# Nanobody Design Against a DUF433 Domain-Containing Protein

The target is a DUF433 domain-containing protein from an unclassified Pseudanabaena.

Target sequence: MTAIQEKSDIIRTERGLTINGTRITLYDLMDYLHAGYPVKLIRNYFFYITDQQFNAAITYIENHRKEVESEYQLVLLESDANRHYWEEINKEKFAQLTKHSPKPENRKAWEKLQVWKARLATEA

Starting nanobody, numbered sequentially along the chain: QVQLQESGGGLVQAGGSLRLSCAAAGRTISEYHIGWFRQAPGKEREFVGTMPSGDGSTYYADSVKGRFIISRDNAKNTVYLQMNSLKPEDTAVYYCAAHDSSVYPRSQEIYWGQGTQVTVSS

Folding the sequences together gives this model.
């Protein structure tokens, strides 16, 4: 029954708070919000989902900001640890893989968010 | 990396039809979420419609619903935008966009074509 899905626009998966029917977590959106991107530009990055899906995520973040921010900080910590693990284990392979890895624009945004994480930790 | 080239634009009378093509090179188009955008002079680029990677589902901006149809020909590595019942306000440069469906969203990069001009005369 389609009515069931409206109750579950945002669901919890093993990756955390997730837009139902997609691989997009709310923390993926938080990356762009923390980088200072306008919501309209963020909408264009996720053009392949519906307005309902995108707006549900934005509304959830607005209405549950403390919860999402708290979990986002944990996601940032886990992501940093995973990157460190790869760098330590596979230095030569990692260097080779980065030649074929994520686009520079995404890397720069990720690095900017790490700086913000460090600032937030010192202010707490 | 995927390279995209739009074609099929031109001048058409209001009420007419036009089909745009977005040919991909370098990578298989079926691995990408495909979108169509447009930009009129002096305006911001706006979403038109999308065909996410997968089962052929499509979604459209309200301004074009029922008039525009996105389709894909995997054998030709090409996505199409069929534009029917065209209006002067549809006049714009039309761009196709691709987002790699095989990576998580944090690797976000949109690949854009060069655009094709559509002009709808009244």
């Amino acid at each position: 029954m389609t009515a069931i899905q409206e109750k579950s626009d945002i669901i919890r998966t093993e990756r955390g708070l997730t837009i139902n029917g997609t691989r997009i977590t709310l923390y993926d959106l938080m990356d762009y919000l923390h980088a200072g991107y306008p919501v309209k530009l963020i909408r264009n990055y996720f053009f392949y989902i519906t307005d309902q899906q995108f707006n549900a995520a934005i509304t959830y973040i607005e209405n549950h900001r403390k919860e999402v921010e708290s979990e986002y900080q944990l996601v940032l910590l886990e992501s940093d640890a995973n990157r460190h693990y790869w760098e330590e284990i596979n230095k030569e392979k990692f260097a080779q893989l980065t030649k074929h890895s994520p686009k520079p624009e995404n890397r720069k945004a990720w690095e900017k968010l790490q700086v913000w994480k460090a600032r937030l930790a010192t202010e707490a | 990396q995927v390279q995209l080239q739009e074609s099929g634009g031109g001048l058409v009378q209001a009420g007419g039809s036009l089909r745009l093509s977005c040919a991909a090179a370098g990578r298989t188009i079926s691995e990408y979420h495909i979108g169509w955008f447009r930009q009129a002079p002096g305006k911001e680029r706006e979403f038109v419609g999308t065909m996410p990677s997968g089962d052929g589902s499509t979604y459209y901006a309200d301004s074009v619903k029922g008039r525009f149809i996105i389709s894909r020909d995997n054998a030709k590595n090409t996505v199409y935008l069929q534009m029917n019942s065209l209006k002067p306000e549809d006049t714009a440069v039309y761009y196709c966009a691709a987002h790699d469906s095989s990576v998580y969203p944090r690797s976000q990069e949109i690949y854009w074509g060069q655009g094709t001009q559509v002009t709808v005369s009244s």

All structures and binding outcomes here are computed rather than measured.

## The target's Phe47 and Tyr48

### Trial 1

Problem: Does H99F strengthen the binder's predicted hold on the target?

Solution: No, predicted binding weakens. His99 in CDR3 packs against the target's Phe47 and Tyr48, but the variant cannot be placed reliably. Phenylalanine may be too bulky here.

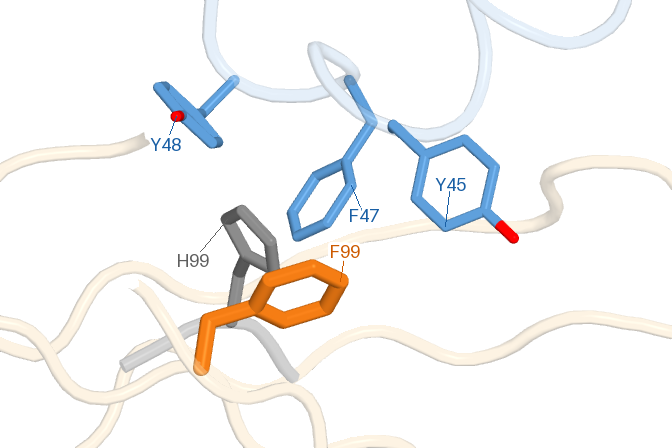
H99F beside target Tyr45, Phe47 and Tyr48, with the old side chain gray, the new one orange and target residues blue. Dashes in these pictures mark polar contacts in a single prediction; the text follows the consensus of the predictions, so the two can differ.

### Trial 2

Problem: How do H33R, P52I and S102A affect the computed favourability of binding?

Solution: It goes down. His33 in CDR1 rests on target Phe47 and Tyr48, while Pro52 grazes target Tyr48 and Ser102 grazes target Arg23. The variant's pose is uncertain, and no single change can be blamed.

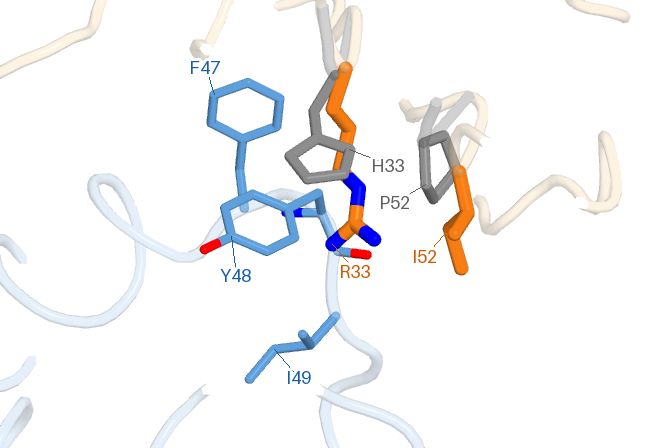
H33R and P52I laid onto the earlier pose, near target Phe47, Tyr48 and Ile49.

## The CDRs and the target's Arg15–Tyr48 region

### Trial 3

Problem: Would Y104W, R106H and E109Y be worth keeping for predicted binding?

Solution: No, predicted binding declines, with no dependable pose. In CDR3, Tyr104 packs on target Arg15 and Arg23, Arg106 forms salt bridges with target Asp28 and Asp31, and Glu109 has no steady contact. Histidine, shorter and mostly neutral, probably cannot replace those bridges.

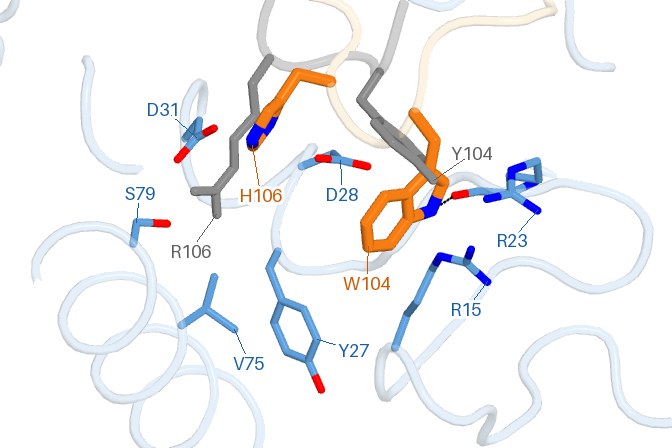
R106H and Y104W near target Arg15, Arg23, Asp28 and Asp31.

### Trial 4

Problem: Does P52L strengthen the modelled hold?

Solution: No, modelled binding weakens and the placement becomes unclear. Pro52 in CDR2 only brushes target Tyr48, so contacts explain little.

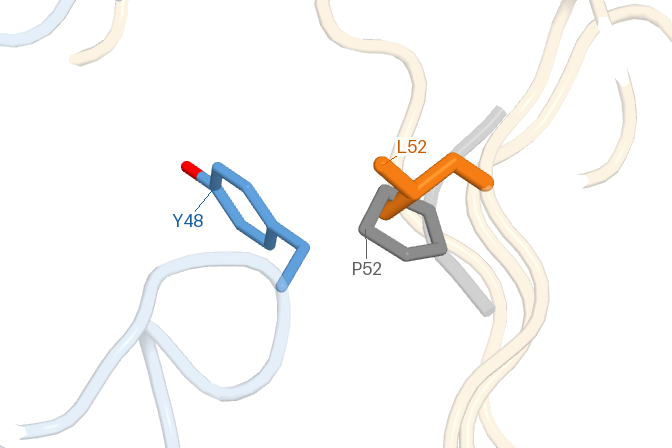
P52L beside target Tyr48.

### Trial 5

Problem: How do H33M, Q108N and E109Q affect computed favourability?

Solution: It falls, and no trustworthy pose emerges. Methionine removes the His33 ring from target Phe47 and Tyr48. Asparagine shortens Gln108, which skims target Tyr32, Tyr45, Phe46 and Tyr48, while Glu109 has no regular partner to lose.

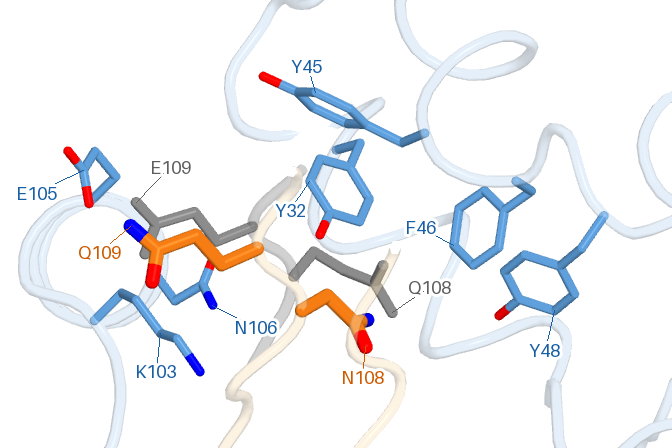
Q108N and E109Q laid onto the earlier pose, near target Tyr32, Tyr45, Phe46 and Tyr48.

### Trial 6

Problem: Would H33S, S101D and P105E be worth adopting?

Solution: No, predicted binding declines and the pose is unresolved. Besides His33's packing, this puts at risk Ser101's backbone hydrogen bond to target Arg23 and Pro105's seat on target Ile24, Asp28 and Phe46. Glutamate may suit that greasy, partly acidic spot poorly.

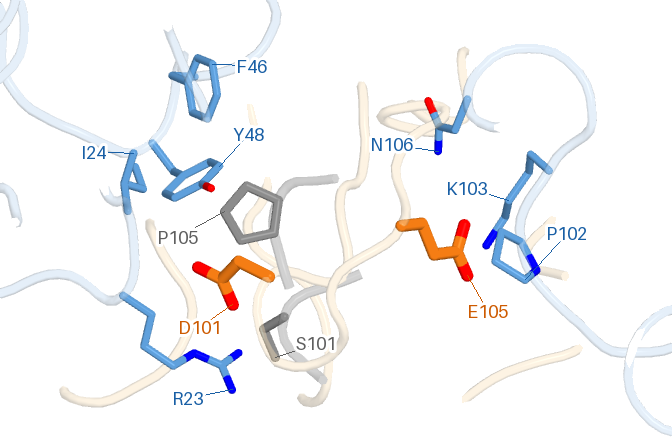
P105E and S101D laid onto the earlier pose, near target Arg23, Ile24 and Phe46.

### Trial 7

Problem: Do Y104D and R106T tighten the predicted hold?

Solution: No, it is predicted to loosen, without a credible pose. Aspartate could complement target Arg15 and Arg23 but lacks the ring that packs on them. Threonine has no charge to offer target Asp28 and Asp31.

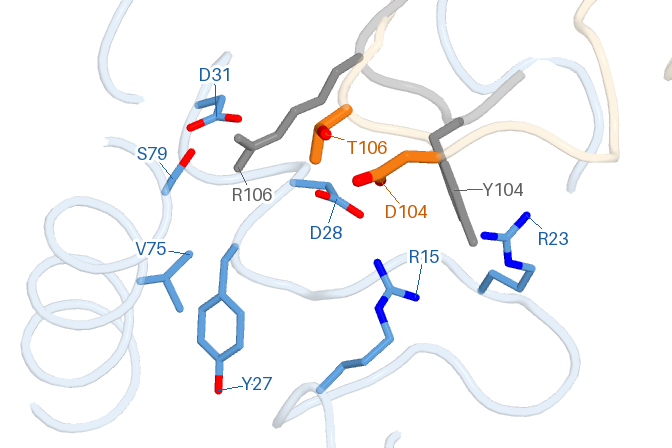
R106T and Y104D near target Arg15, Arg23, Asp28 and Asp31.

## CDR1, CDR2 and the target's Phe47–Asp51 stretch

### Trial 8

Problem: How does H33S alone affect computed favourability?

Solution: It drops, and the binder cannot be positioned reliably. Serine is probably too small to cover target Phe47 and Tyr48. Since the arginine and methionine variants also fare worse, the histidine ring seems to matter.

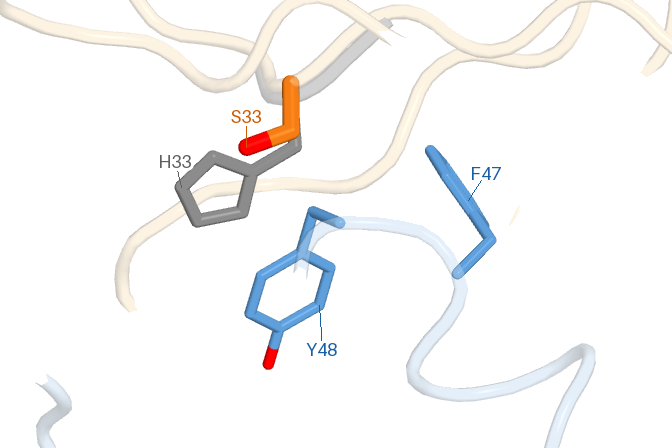
H33S laid onto the earlier pose, beside target Phe47 and Tyr48.

### Trial 9

Problem: Would P52R, S53A and V103Q be worth keeping?

Solution: Yes, predicted binding improves, and all three enter the running best. Where proline merely brushed target Tyr48, Arg52 hydrogen-bonds to its backbone, which isoleucine and leucine side chains cannot do. Position 53 still lacks steady contact, and position 103 still grazes target Arg23.

Binder Tyr59 gains a hydrogen bond to the backbone of target Asp51. Meanwhile, Ala97 loses its packing on target Phe47, and Arg106 its bridge to target Asp28. Arg52 is a plausible cause of the gain but is not tested alone.

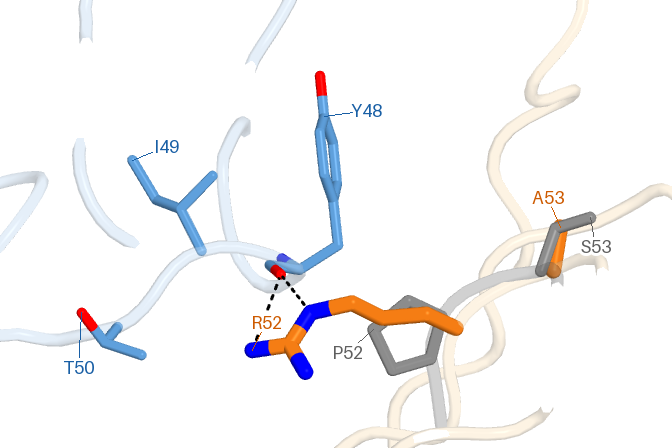
P52R and S53A near target Tyr48, Ile49 and Thr50, with the old binder laid onto the new pose.

### Trial 10

Problem: Do Y59L, S101Q and E109Y strengthen the modelled hold?

Solution: No, modelled binding is weaker than in the running best. Tyr59 in CDR2 packs on target Thr50 and Asp51 and hydrogen-bonds to Asp51, whereas leucine only skims the target. Position 101 trades its backbone bond to target Arg23 for a bond to target Tyr48, and Tyr109 finds no steady partner.

The pose shifts, taking Tyr104 from target Arg15 and Arg23 to Trp86, and Pro105 off target Ile24. New links from Arg106 and Gln108 to target Asp28 apparently do not compensate.

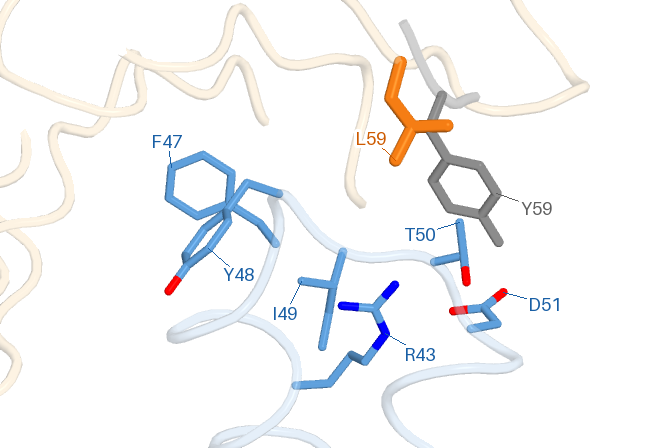
Y59L near target Phe47, Tyr48, Ile49, Thr50 and Asp51.

### Trial 11

Problem: How do Y59R, A97W and P105A affect computed favourability?

Solution: It falls sharply, leaving no reliable pose. Arginine replaces the tyrosine bonded to target Asp51, and alanine shrinks Pro105's surface against target Arg23, Ile24, Asp28 and Phe46. Tryptophan may crowd target Phe47, which Ala97 just touches. Any of these could contribute.

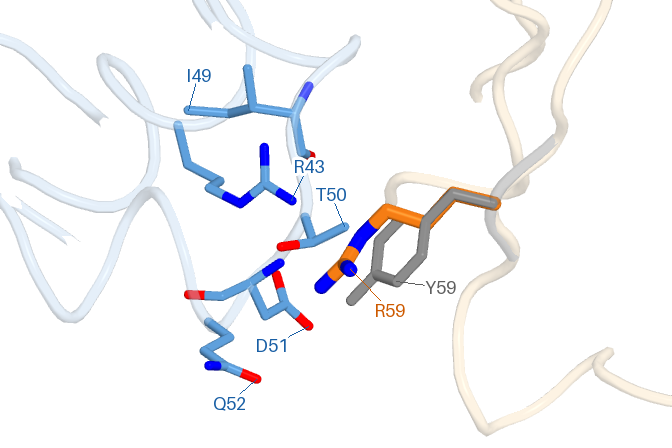
Y59R laid onto the earlier pose, near target Arg43, Thr50 and Asp51.

### Trial 12

Problem: Would I34V be worth keeping?

Solution: Not especially; predicted binding barely changes, so Ile34 stays. Either residue at this CDR1 position only grazes target Phe47, so one carbon fewer probably matters little.

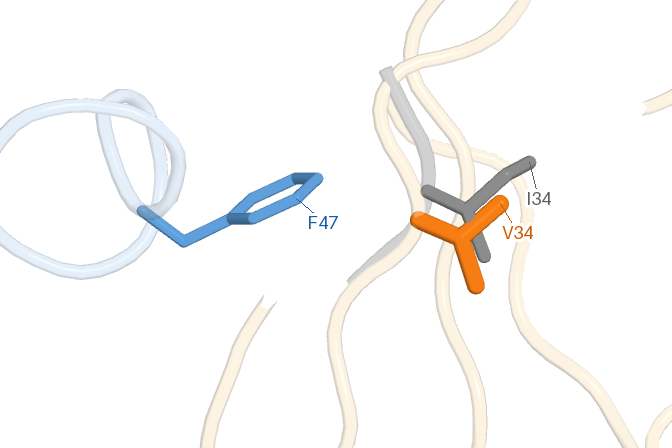
I34V beside target Phe47.

## The CDR3 and CDR2 surfaces

### Trial 13

Problem: Does S107D strengthen the predicted hold?

Solution: Yes, predicted binding is much stronger, and the change joins the running best. Neither serine nor aspartate steadily contacts the target, so direct contacts do not explain this. The pose shifts, and His99 now packs on target Tyr45 and hydrogen-bonds to its backbone. Aspartate may act through CDR3's shape or overall charge.

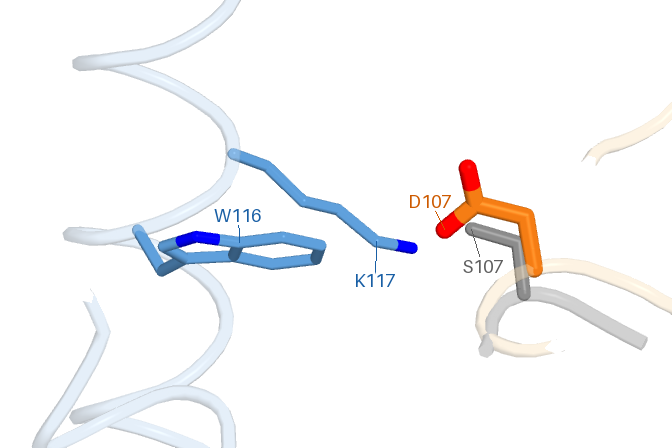
S107D with target Trp116 and Lys117, the old binder laid onto the new pose.

### Trial 14

Problem: How do H99V and S101P affect computed favourability?

Solution: It goes up, and both are carried forward. Val99 keeps histidine's packing on target Phe47 and Tyr48 but gives up target Tyr45. Binder Gln108 now bonds to Tyr45's backbone and packs on both tyrosines. Ser101 only brushes target Arg23 by this stage, and Pro101 restores the backbone hydrogen bond.

Compact valine may leave room that phenylalanine would not, and proline may stiffen the loop, but their effects are not separated.

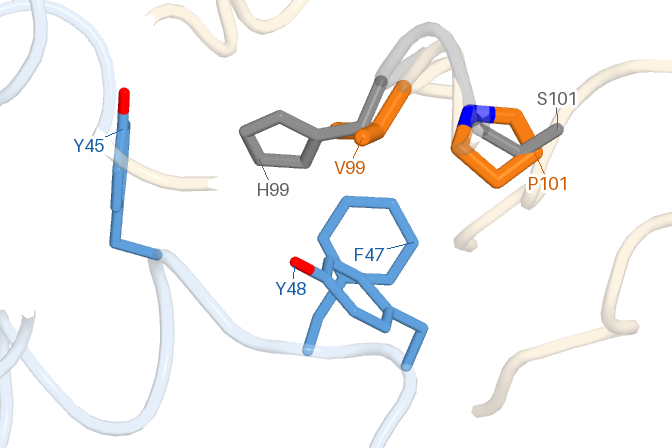
H99V and S101P near target Tyr45, Phe47 and Tyr48.

### Trial 15

Problem: Would R52K, Y59F and I110P be worth keeping?

Solution: No, predicted binding declines steeply. Lys52 loses arginine's bond to the backbone of target Tyr48. Phe59, lacking a hydroxyl, loses the bonds to target Asp51 and packs on target Tyr48 and Ile49 instead.

Pro110 hardly reaches target Tyr45, which Ile110 packs against, and Gln108 also loses its hold there. Tyr104 gains a hydrogen bond to target Arg23, but the combined losses seem to outweigh it.

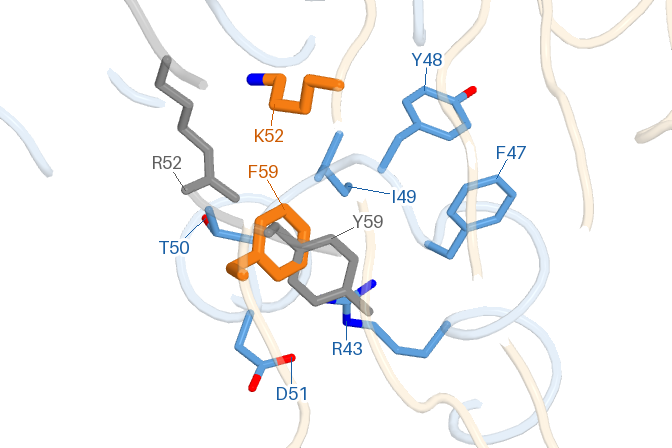
Y59F and R52K near target Tyr48, Ile49, Thr50 and Asp51.

## What this target wants from a binder

The best design comes from trial 14 and carries P52R, S53A, H99V, S101P, V103Q and S107D. It is predicted to bind far better than the start, with a confidently modelled interface.

Final sequence: QVQLQESGGGLVQAGGSLRLSCAAAGRTISEYHIGWFRQAPGKEREFVGTMRAGDGSTYYADSVKGRFIISRDNAKNTVYLQMNSLKPEDTAVYYCAAVDPSQYPRDQEIYWGQGTQVTVSS

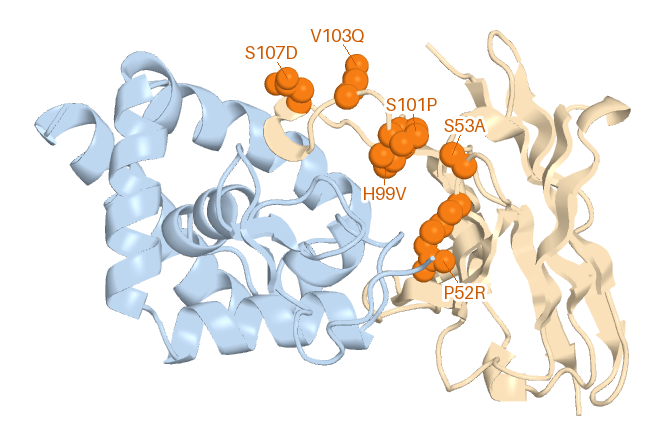
The final complex, with the target pale blue, the binder pale orange and side chains that differ from the start as orange spheres.

The predictions favor close packing around the target's Phe47 and Tyr48, supplied by binder His33, Phe37, Phe47, Thr50, Ala97 and a compact Val99. Beside this core, they favor hydrogen bonding from Arg52 to the backbone of target Tyr48, and from Tyr59 to target Asp51.

In CDR3, they favor backbone bonds from Pro101 and Ser102 to target Arg23, and Tyr104's ring against target Arg15 and Arg23. Pro105 fills the patch at target Ile24 and Phe46, Arg106 supplies a positive charge for target Asp31, and Gln108 and Ile110 hold target Tyr45. Asp107 gives the only gain traced to a single change, apparently indirectly.

The predictions argue against serine at binder position 33, leucine at 52 and phenylalanine at 99. Replacing Arg52, Tyr59, Tyr104, Pro105, Arg106 or Ile110 also looks risky, although that evidence comes only from combined changes.